# Shaping a minibinder for a MerR-family regulator

A surface that mixes charged and oily groups sets a binder two tasks at once. At this site on a MerR-family transcriptional regulator from Chloroflexota, arginines and a lysine surrounded exposed tyrosine, methionine and leucine side chains. Covering the nonpolar groups risked stripping water from their polar neighbours, which would then need new partners.

Target sequence, possibly one domain of the protein: MSVSQEPETTGSEQDSPCYSIEQVATRIGMTKRTLRYYEEMGLLPPTDRTEGNYRRYSEADVQRLMRVKELRSLLGFSLSEIRELLSADEERDLLKAAYRAESDPPTRLAQLDRVDELIEKQLELVEQKIAGLEQMRASLQAKLARHAQVKQQLMGN

Starting binder, 64 residues: QQLLSLDEMPDMFEAYAQQNDDDEADEEMFEKITRMFLRAMNGELTPEEYQAQQAEFLAFMASQ

Predicted complex (target, then binder):
Amino acid sequence: MSVSQEPETTGSEQDSPCYSIEQVATRIGMTKRTLRYYEEMGLLPPTDRTEGNYRRYSEADVQRLMRVKELRSLLGFSLSEIRELLSADEERDLLKAAYRAESDPPTRLAQLDRVDELIEKQLELVEQKIAGLEQMRASLQAKLARHAQVKQQLMGN
Amino acid sequence: QQLLSLDEMPDMFEAYAQQNDDDEADEEMFEKITRMFLRAMNGELTPEEYQAQQAEFLAFMASQ
Repeated sequence: MSVSQEPETTGSEQDSPCYSIEQVATRIGMTKRTLRYYEEMGLLPPTDRTEGNYRRYSEADVQRLMRVKELRSLLGFSLSEIRELLSADEERDLLKAAYRAESDPPTRLAQLDRVDELIEKQLELVEQKIAGLEQMRASLQAKLARHAQVKQQLMGN
Repeated sequence: QQLLSLDEMPDMFEAYAQQNDDDEADEEMFEKITRMFLRAMNGELTPEEYQAQQAEFLAFMASQ
């Protein structure tokens, strides 16, 4: 009886899947269909449990979806780019855990080399986005400079 | 008629999913298209398969 009661912990609840798809959809401001789309596209960790329509979502899942929303809405990454960024994040997290458990120096070095490779791939995507934004900024600044010259000519200078 | 990049179609379908939260009327076709995009992103399609999938996607979107 008391064994079946839910633990009242002060720790993180991010490991405990407790949200329905409706609760997540409302919280994030997405449709249930969009959430299922993201899941099937591999933007959420895969699940081996395909027991009907009752997938439960953890707080970690919610935070990952909020990150997807930020990358899409604020930063303008494509879904393909986001998938690459998040997949690299996941592999880096696994390598970090493996590194902390590893004592063999050559193995630890190989783990760090792999982490660096993943970071470099992520940087390539970020640098492409920055370059595009810098080009847009330069174009807008050039337009303002041309208009300033035209305005001075109209004033008879 | 339009030429779409590899990234544009999944992004367009996301917008469709956000605007069309009718899970049951077209769910089988929706899942089929989604799996197609996953395979494309994984590099699992030949160029011919990709073009056929693009045509199927565009036909679906036009029917909506």

Every structure and binding verdict here was a computational prediction, untested at the bench.

The binder met the target with two helices and the loop between them. Each mutant was built on the baseline, the best design up to that point, and compared with it. Substitutions came in pairs, so an outcome belonged to both together.

## F13V and D23G

Consider F13V with D23G, which worsened predicted binding. In the first helix, valine still reached target Tyr37, as phenylalanine had, while loop position 23 only grazed target Arg33 before and after. However, binder Phe37 lost target Tyr37, and binder Thr34 lost target Glu40 and Met41. The smaller valine may have given the second helix less support. The pair was dropped.

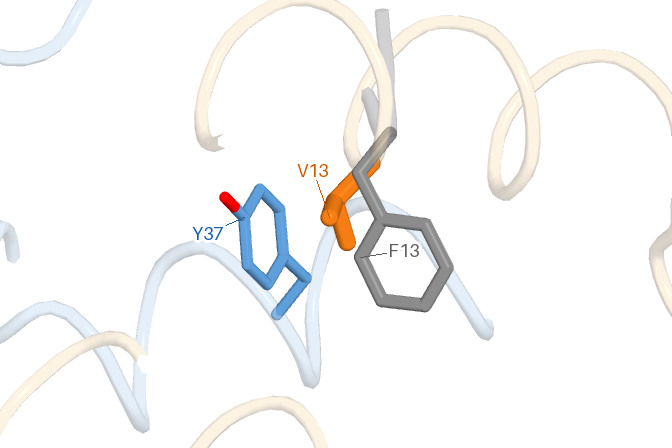
F13V beside target Tyr37, with the old side chain in gray, the new one in orange and target residues in blue. These views use one predicted model apiece and draw its polar contacts as dashes; a bond that most other predictions lack is treated as absent in the text.

## Q18M and E31A

The Q18M/E31A mutant was predicted to bind less strongly. Binder Gln18, late in the first helix, had hydrogen-bonded to target Thr34 and the backbone of target Gly29 and Thr31. Methionine lacks that amide and kept only a main-chain bond to target Thr34. In the second helix, alanine removed a negative charge near target Glu40, but any relief was apparently too small to compensate. The baseline stood.

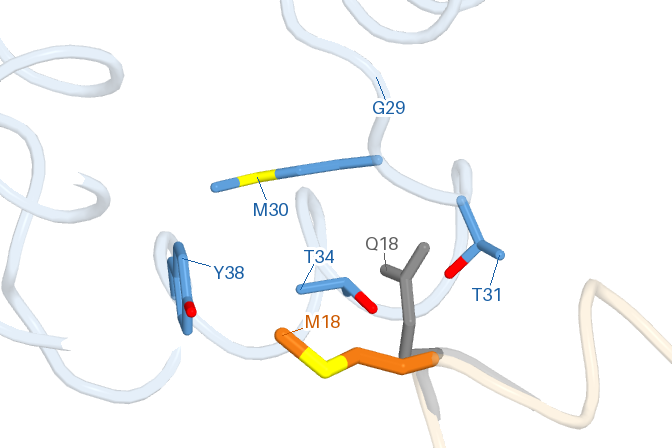
Q18M with target Gly29, Met30, Thr31 and Thr34.

## D23E and E31R

Once D23E and E31R were made, the modelled interaction was strengthened. Binder Glu23 had no persistent partner, and Arg31 only brushed target Glu40, so new contacts did not explain the gain. Replacing a repelling acid near target Glu40 with a positive charge plausibly helped, since electrostatics act without close contact. Both substitutions entered the baseline.

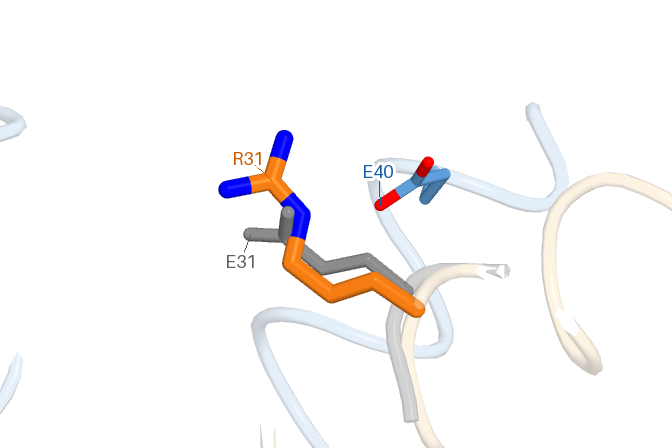
E31R near target Glu40.

## D21S and E24D

The predicted interaction with the D21S/E24D mutant was essentially unaffected. In the loop, binder Asp21 had rested against target Thr31 and Lys32 and hydrogen-bonded to the backbone of Lys32 and Arg33. Serine gave all this up, and position 24 stayed clear of the target. Those loop contacts seemed dispensable, although a new bond from binder Asp7 to target Ser78 may have offset them. Neither substitution was kept.

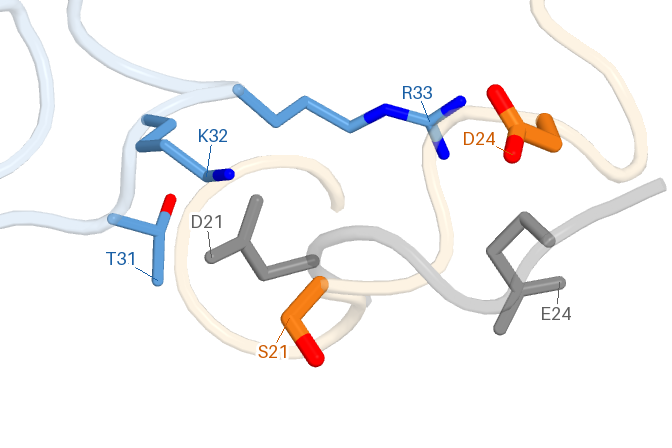
D21S and E24D with target Thr31, Lys32 and Arg33.

## Y16Q and R35E

As for Y16Q with R35E, the binder ended up with far weaker predicted binding. Its Tyr16 had lightly touched target Arg33, and its Arg35 had lain against target Glu40; neither replacement held a contact. The salt bridge from binder Asp26 to target Arg33 also vanished. Turning a positive charge negative near target Glu40 was a plausible cause, though losing the tyrosine could also have mattered. The baseline remained.

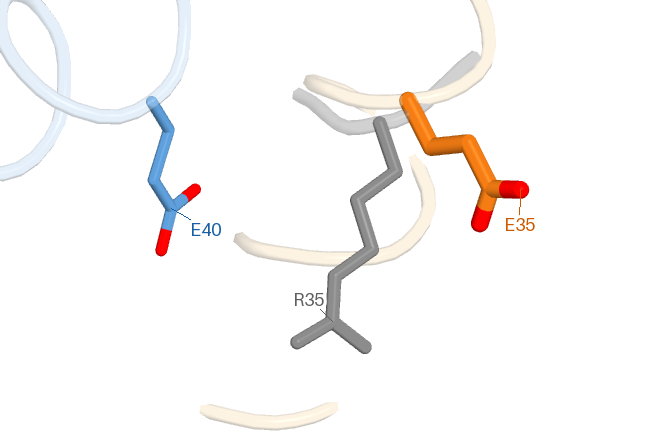
R35E near target Glu40.

## D11Q and F13V

Consider D11Q with F13V, which reduced computed binding. In the first helix, glutamine preserved Asp11's hydrogen bond to the backbone of target Leu79 but, being neutral, lost its salt bridge to target Arg72. Binder Thr34 again let go of target Glu40 and Met41. That loss had now accompanied F13V twice, casting suspicion on the valine without clearing the glutamine. Both were discarded.

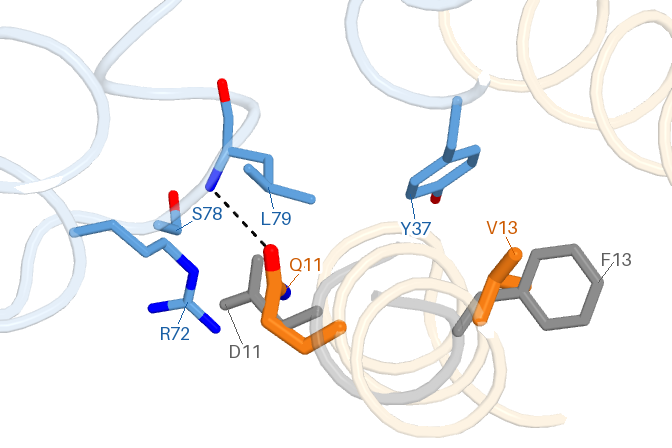
D11Q and F13V with target Tyr37, Arg72, Ser78 and Leu79.

## R31L and F37Y

The R31L/F37Y mutant was predicted to bind much less strongly. Leucine touched target Glu40 but offered it no opposite charge. Farther along the second helix, binder Phe37 had nestled against target Tyr37 and Met41, and its tyrosine replacement held neither. The added hydroxyl may have been unwelcome in that largely nonpolar spot. Binder Asp7 and Asp11 also lost contacts, and the pair was set aside.

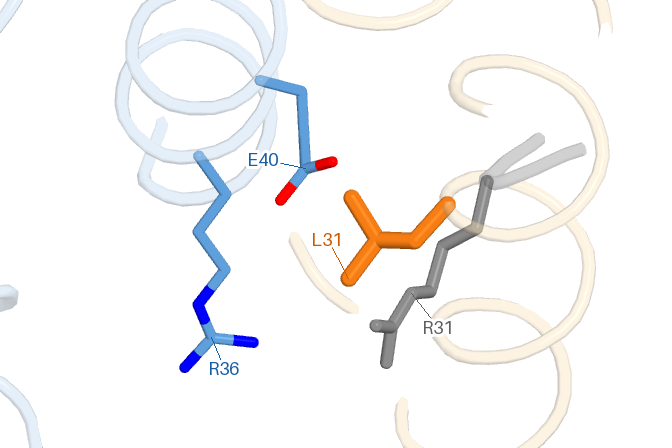
R31L beside target Arg36 and Glu40.

## D7T and E14H

Once D7T and E14H were made, the modelled interaction was severely undermined. Threonine abandoned binder Asp7's contacts with target Ser78 and Ser80. Histidine retained Glu14's hydrogen bond to target Tyr38 and its contact with Tyr37 and Leu79, but lost the salt bridge to Arg72. Removing two acids from the first helix probably suited this arginine-bearing patch poorly. The baseline was unchanged.

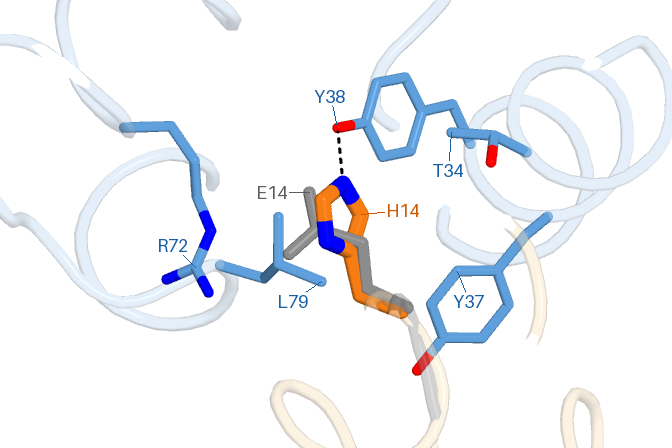
E14H among target Tyr37, Tyr38, Arg72 and Leu79.

## D26G and L38R

The predicted interaction with the D26G/L38R mutant suffered badly, and no reliable binding arrangement emerged. In the baseline, the loop's Asp26 had paired with target Arg33, and the second helix's Leu38 had covered target Met41. Glycine removed a charge partner, while arginine put a charge where an oily contact had been. Either could have been responsible, and neither was kept.

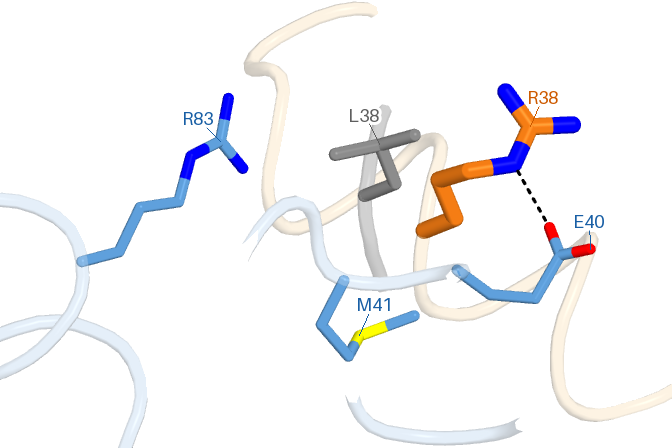
L38R with target Glu40, Met41 and Arg83.

## E14W and D21E

As for E14W with D21E, the binder ended up far worse in the prediction and could not be placed with confidence. Its Glu14 had linked target Tyr38 and Arg72, a role for which a bulky, uncharged indole is ill equipped. Since position 21 had already accepted serine, the tryptophan seemed the likelier culprit. The pair was rejected.

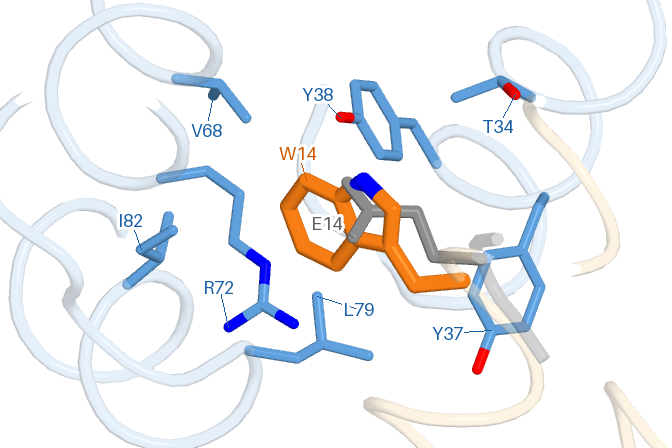
E14W among target Tyr37, Tyr38, Arg72 and Leu79.

## A17D and Q18L

Consider A17D with Q18L, which sharply worsened predicted binding and left the complex without a trustworthy model. Binder Ala17 had sat against target Arg33, with its backbone bonded to target Thr31. Aspartate may have been costly to bury there, even beside an arginine, and leucine could not supply Gln18's side-chain hydrogen bonds. The baseline stayed.

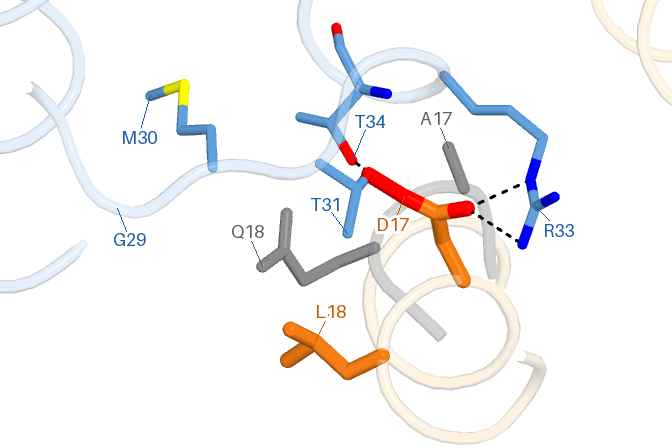
A17D and Q18L with target Gly29, Met30, Thr31, Arg33 and Thr34.

## N20L and E24Q

The N20L/E24Q mutant was expected to bind about as strongly as the baseline. The loop's backbone bond from position 20 to target Arg33 disappeared, and position 24 remained unengaged. Binder Gln18 lost its bonds to target Thr31 and Thr34, while binder Asp22 gained a salt bridge to target Arg36. This region seemed able to trade one set of contacts for another. The substitutions were not retained.

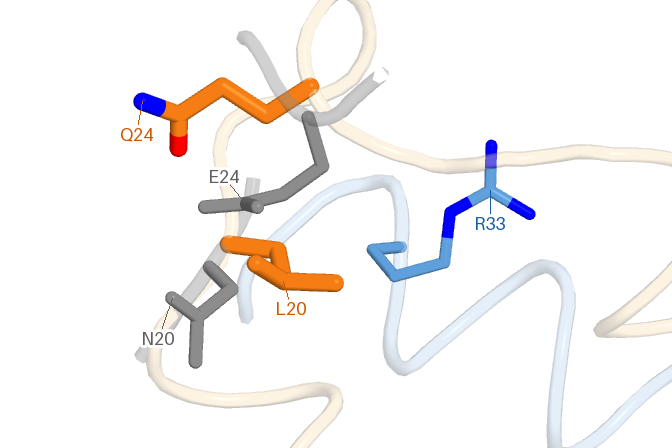
N20L and E24Q with target Arg33.

## P10Q and E27D

Once P10Q and E27D were made, the predicted interaction was strengthened. Binder Pro10 had bonded to target Tyr37 through its backbone; glutamine bonded through its side chain and also reached target Leu79. Replacing proline may have relaxed the first helix too. Asp27, opening the second helix, kept the salt bridge to target Arg33. Binder Asp7 gained one to target Arg72, and Tyr16 gained a hydrogen bond to target Arg33, though Asp11 lost contacts. This mutant became the baseline.

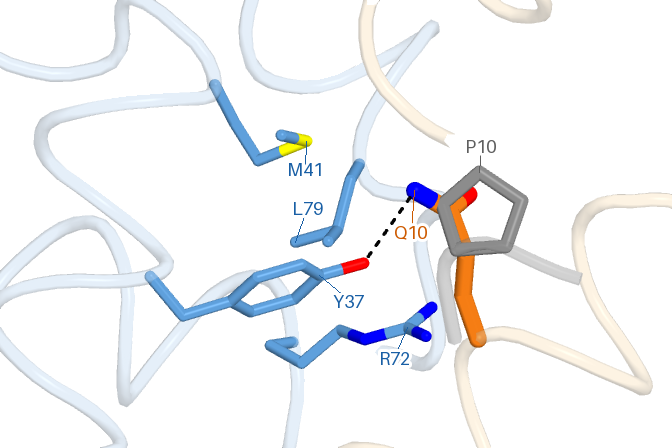
P10Q with target Tyr37, Met41, Arg72 and Leu79.

## D7I and N42E

The modelled interaction with the D7I/N42E mutant suffered. Isoleucine lost binder Asp7's hold on target Arg72 and Ser78, and binder Gln10 lost its bond to target Tyr37. At the end of the second helix, glutamate turned Asn42's hydrogen bond with target Arg83 into a salt bridge. That new ion pair apparently could not repay the losses, and the mutant was dropped.

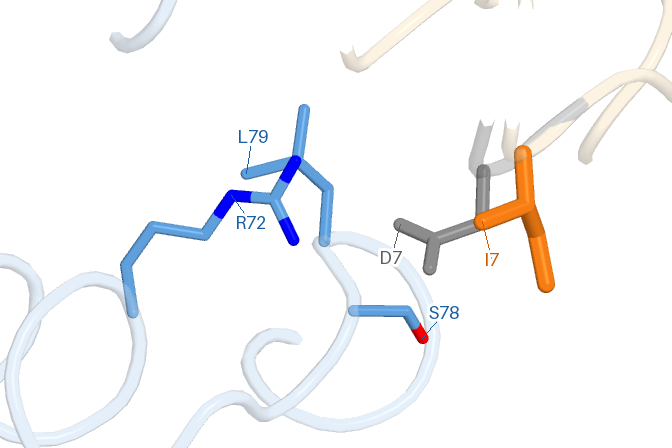
D7I with target Arg72, Ser78 and Leu79.

## A17L and D21E

As for A17L with D21E, the binder ended up with about the same predicted binding. Leucine kept alanine's contacts and extended to target Thr34 and Tyr37. Glutamate still touched target Thr31 but lost Asp21's bonds to the target backbone, and binder Gln10 lost its bond to target Tyr37. Gains and losses may have cancelled. The baseline held.

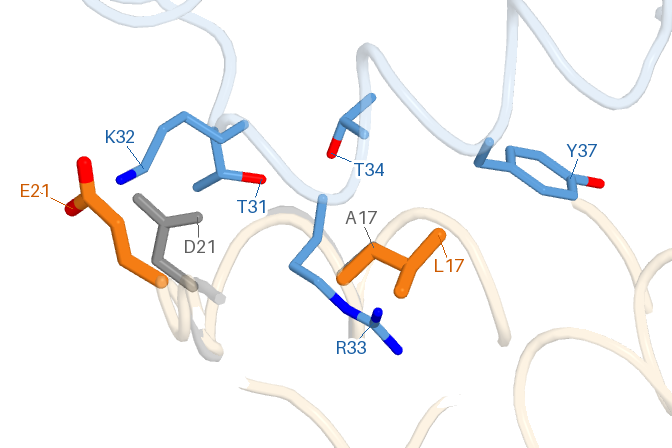
A17L and D21E with target Thr31, Lys32, Arg33, Thr34 and Tyr37.

## F30W and M41Y

Consider F30W with M41Y, which greatly weakened computed binding. Tryptophan met target Arg33 and Tyr37 just as phenylalanine had. Tyrosine, however, lost binder Met41's contacts with target Leu79 and Arg83, and binder Asp7 parted from target Arg72. The larger rings on the second helix may have disturbed the overall fit, with rigid tyrosine less adaptable than methionine. Neither was carried forward.

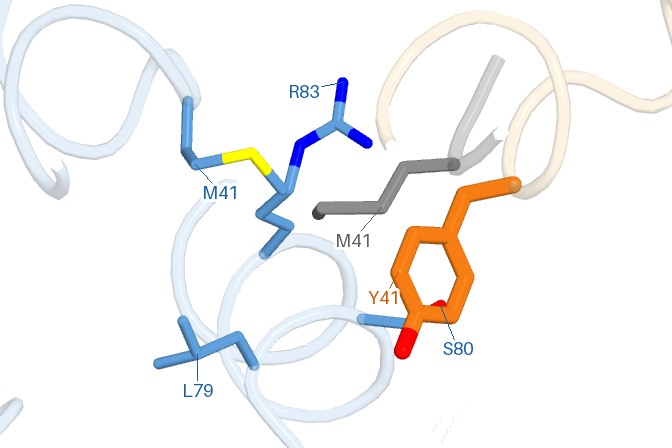
M41Y among target Met41, Leu79, Ser80 and Arg83.

## F13L and E23L

The F13L/E23L mutant was predicted to bind more weakly. Binder Leu13 still touched target Tyr37, and Leu23 made new contacts with target Lys32, Arg33 and Arg36. Yet binder Asp7 lost target Arg72, and Gln10 lost its side-chain bond to target Tyr37. As with valine, an aliphatic residue at position 13 may have been a poor stand-in for the ring. The baseline was retained.

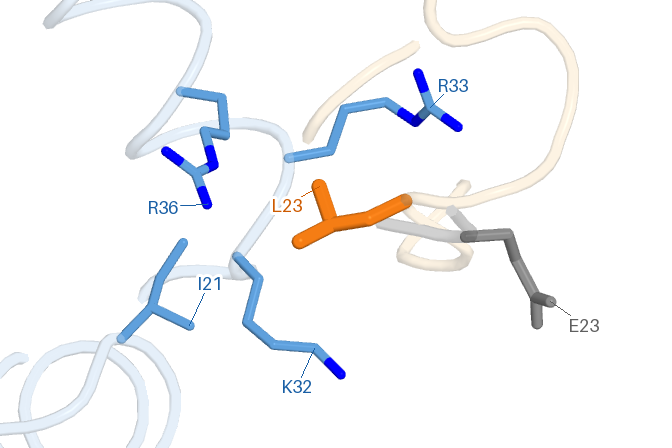
E23L near target Lys32, Arg33 and Arg36, with the old binder superimposed on the new pose.

## F30E and F37I

Once F30E and F37I were made, the predicted interaction was undermined. Binder Glu30 formed a salt bridge with target Arg33, and Ile37 stayed against target Met41, but both lost the contact their phenylalanines had made with target Tyr37. Binder Asp7 also lost target Arg72. An added charge pair seemingly could not replace the aromatic cover around the tyrosine. Both substitutions were discarded.

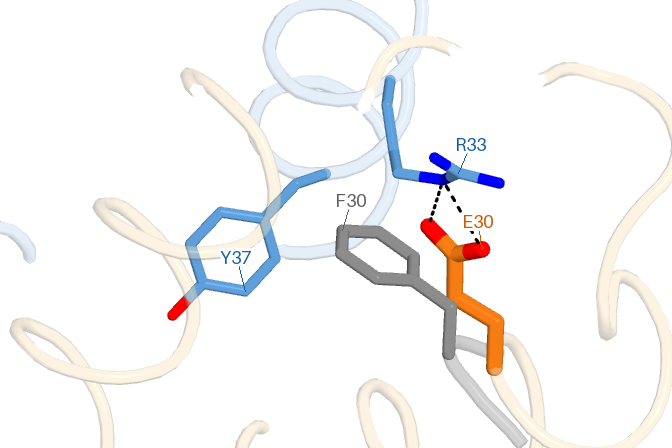
F30E with target Arg33 and Tyr37.

## D11R and A17L

The modelled interaction with the D11R/A17L mutant benefited. Arginine gave up Asp11's salt bridge and brought a positive charge near target Arg72, but it lay against that residue and hydrogen-bonded to the backbone of target Gly76 and Phe77. Binder Asp7 and Glu14 still paired with target Arg72, perhaps easing the repulsion. Leu17 again spanned target Arg33, Thr34 and Tyr37, while binder Asp27 lost its bridge to target Arg33. Leucine's earlier neutral result hinted that Arg11 mattered, but D21E could have masked a gain there. Both substitutions were kept.

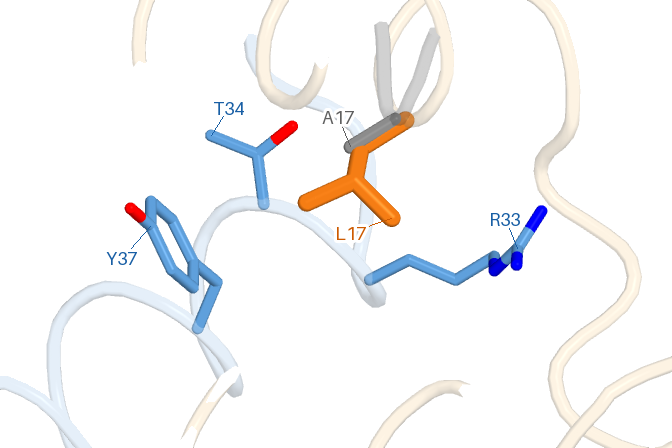
A17L against target Arg33, Thr34 and Tyr37.

## The resulting design

The best design carried P10Q, D11R, A17L, D23E, E27D and E31R. Its interface was modelled with confidence, and its predicted binding was far better than that of the starting binder.

Final sequence: QQLLSLDEMQRMFEAYLQQNDDEEADDEMFRKITRMFLRAMNGELTPEEYQAQQAEFLAFMASQ

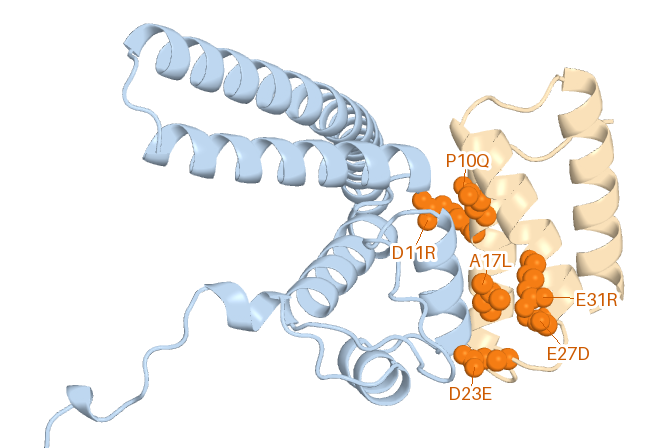
The final complex, with the target in pale blue, the binder in pale orange and side chains that differ from the start as orange spheres.

## What the predictions favored

At the centre, the predictions favored nonpolar cover for target Tyr37 and Met41: phenylalanines at binder positions 13, 30 and 37, with leucine at 17 and 38. Flexible Met41 on the binder reached target Leu79 and Arg83. Every pair that replaced one of those phenylalanines fared worse, even with another aromatic residue.

Around that core, the models favored well-placed polar groups. Binder Asp7 and Glu14 paired with target Arg72, with Glu14 also bonding to target Tyr38. Amides at binder positions 10, 18 and 42 served target Tyr37, Thr34 and Arg83, respectively, while the long Arg11 reached the backbone of a target loop. Near target Glu40, arginines at binder positions 31 and 35 were preferred, and loop positions 20, 21 and 24 appeared tolerant.

The changes to avoid, judging from these paired substitutions, were removing the acids at binder positions 7 and 14, placing acids near target Glu40, and putting charges into the snug contacts at binder positions 17 and 38. A new salt bridge did not by itself improve predicted binding when established contacts were lost along the way.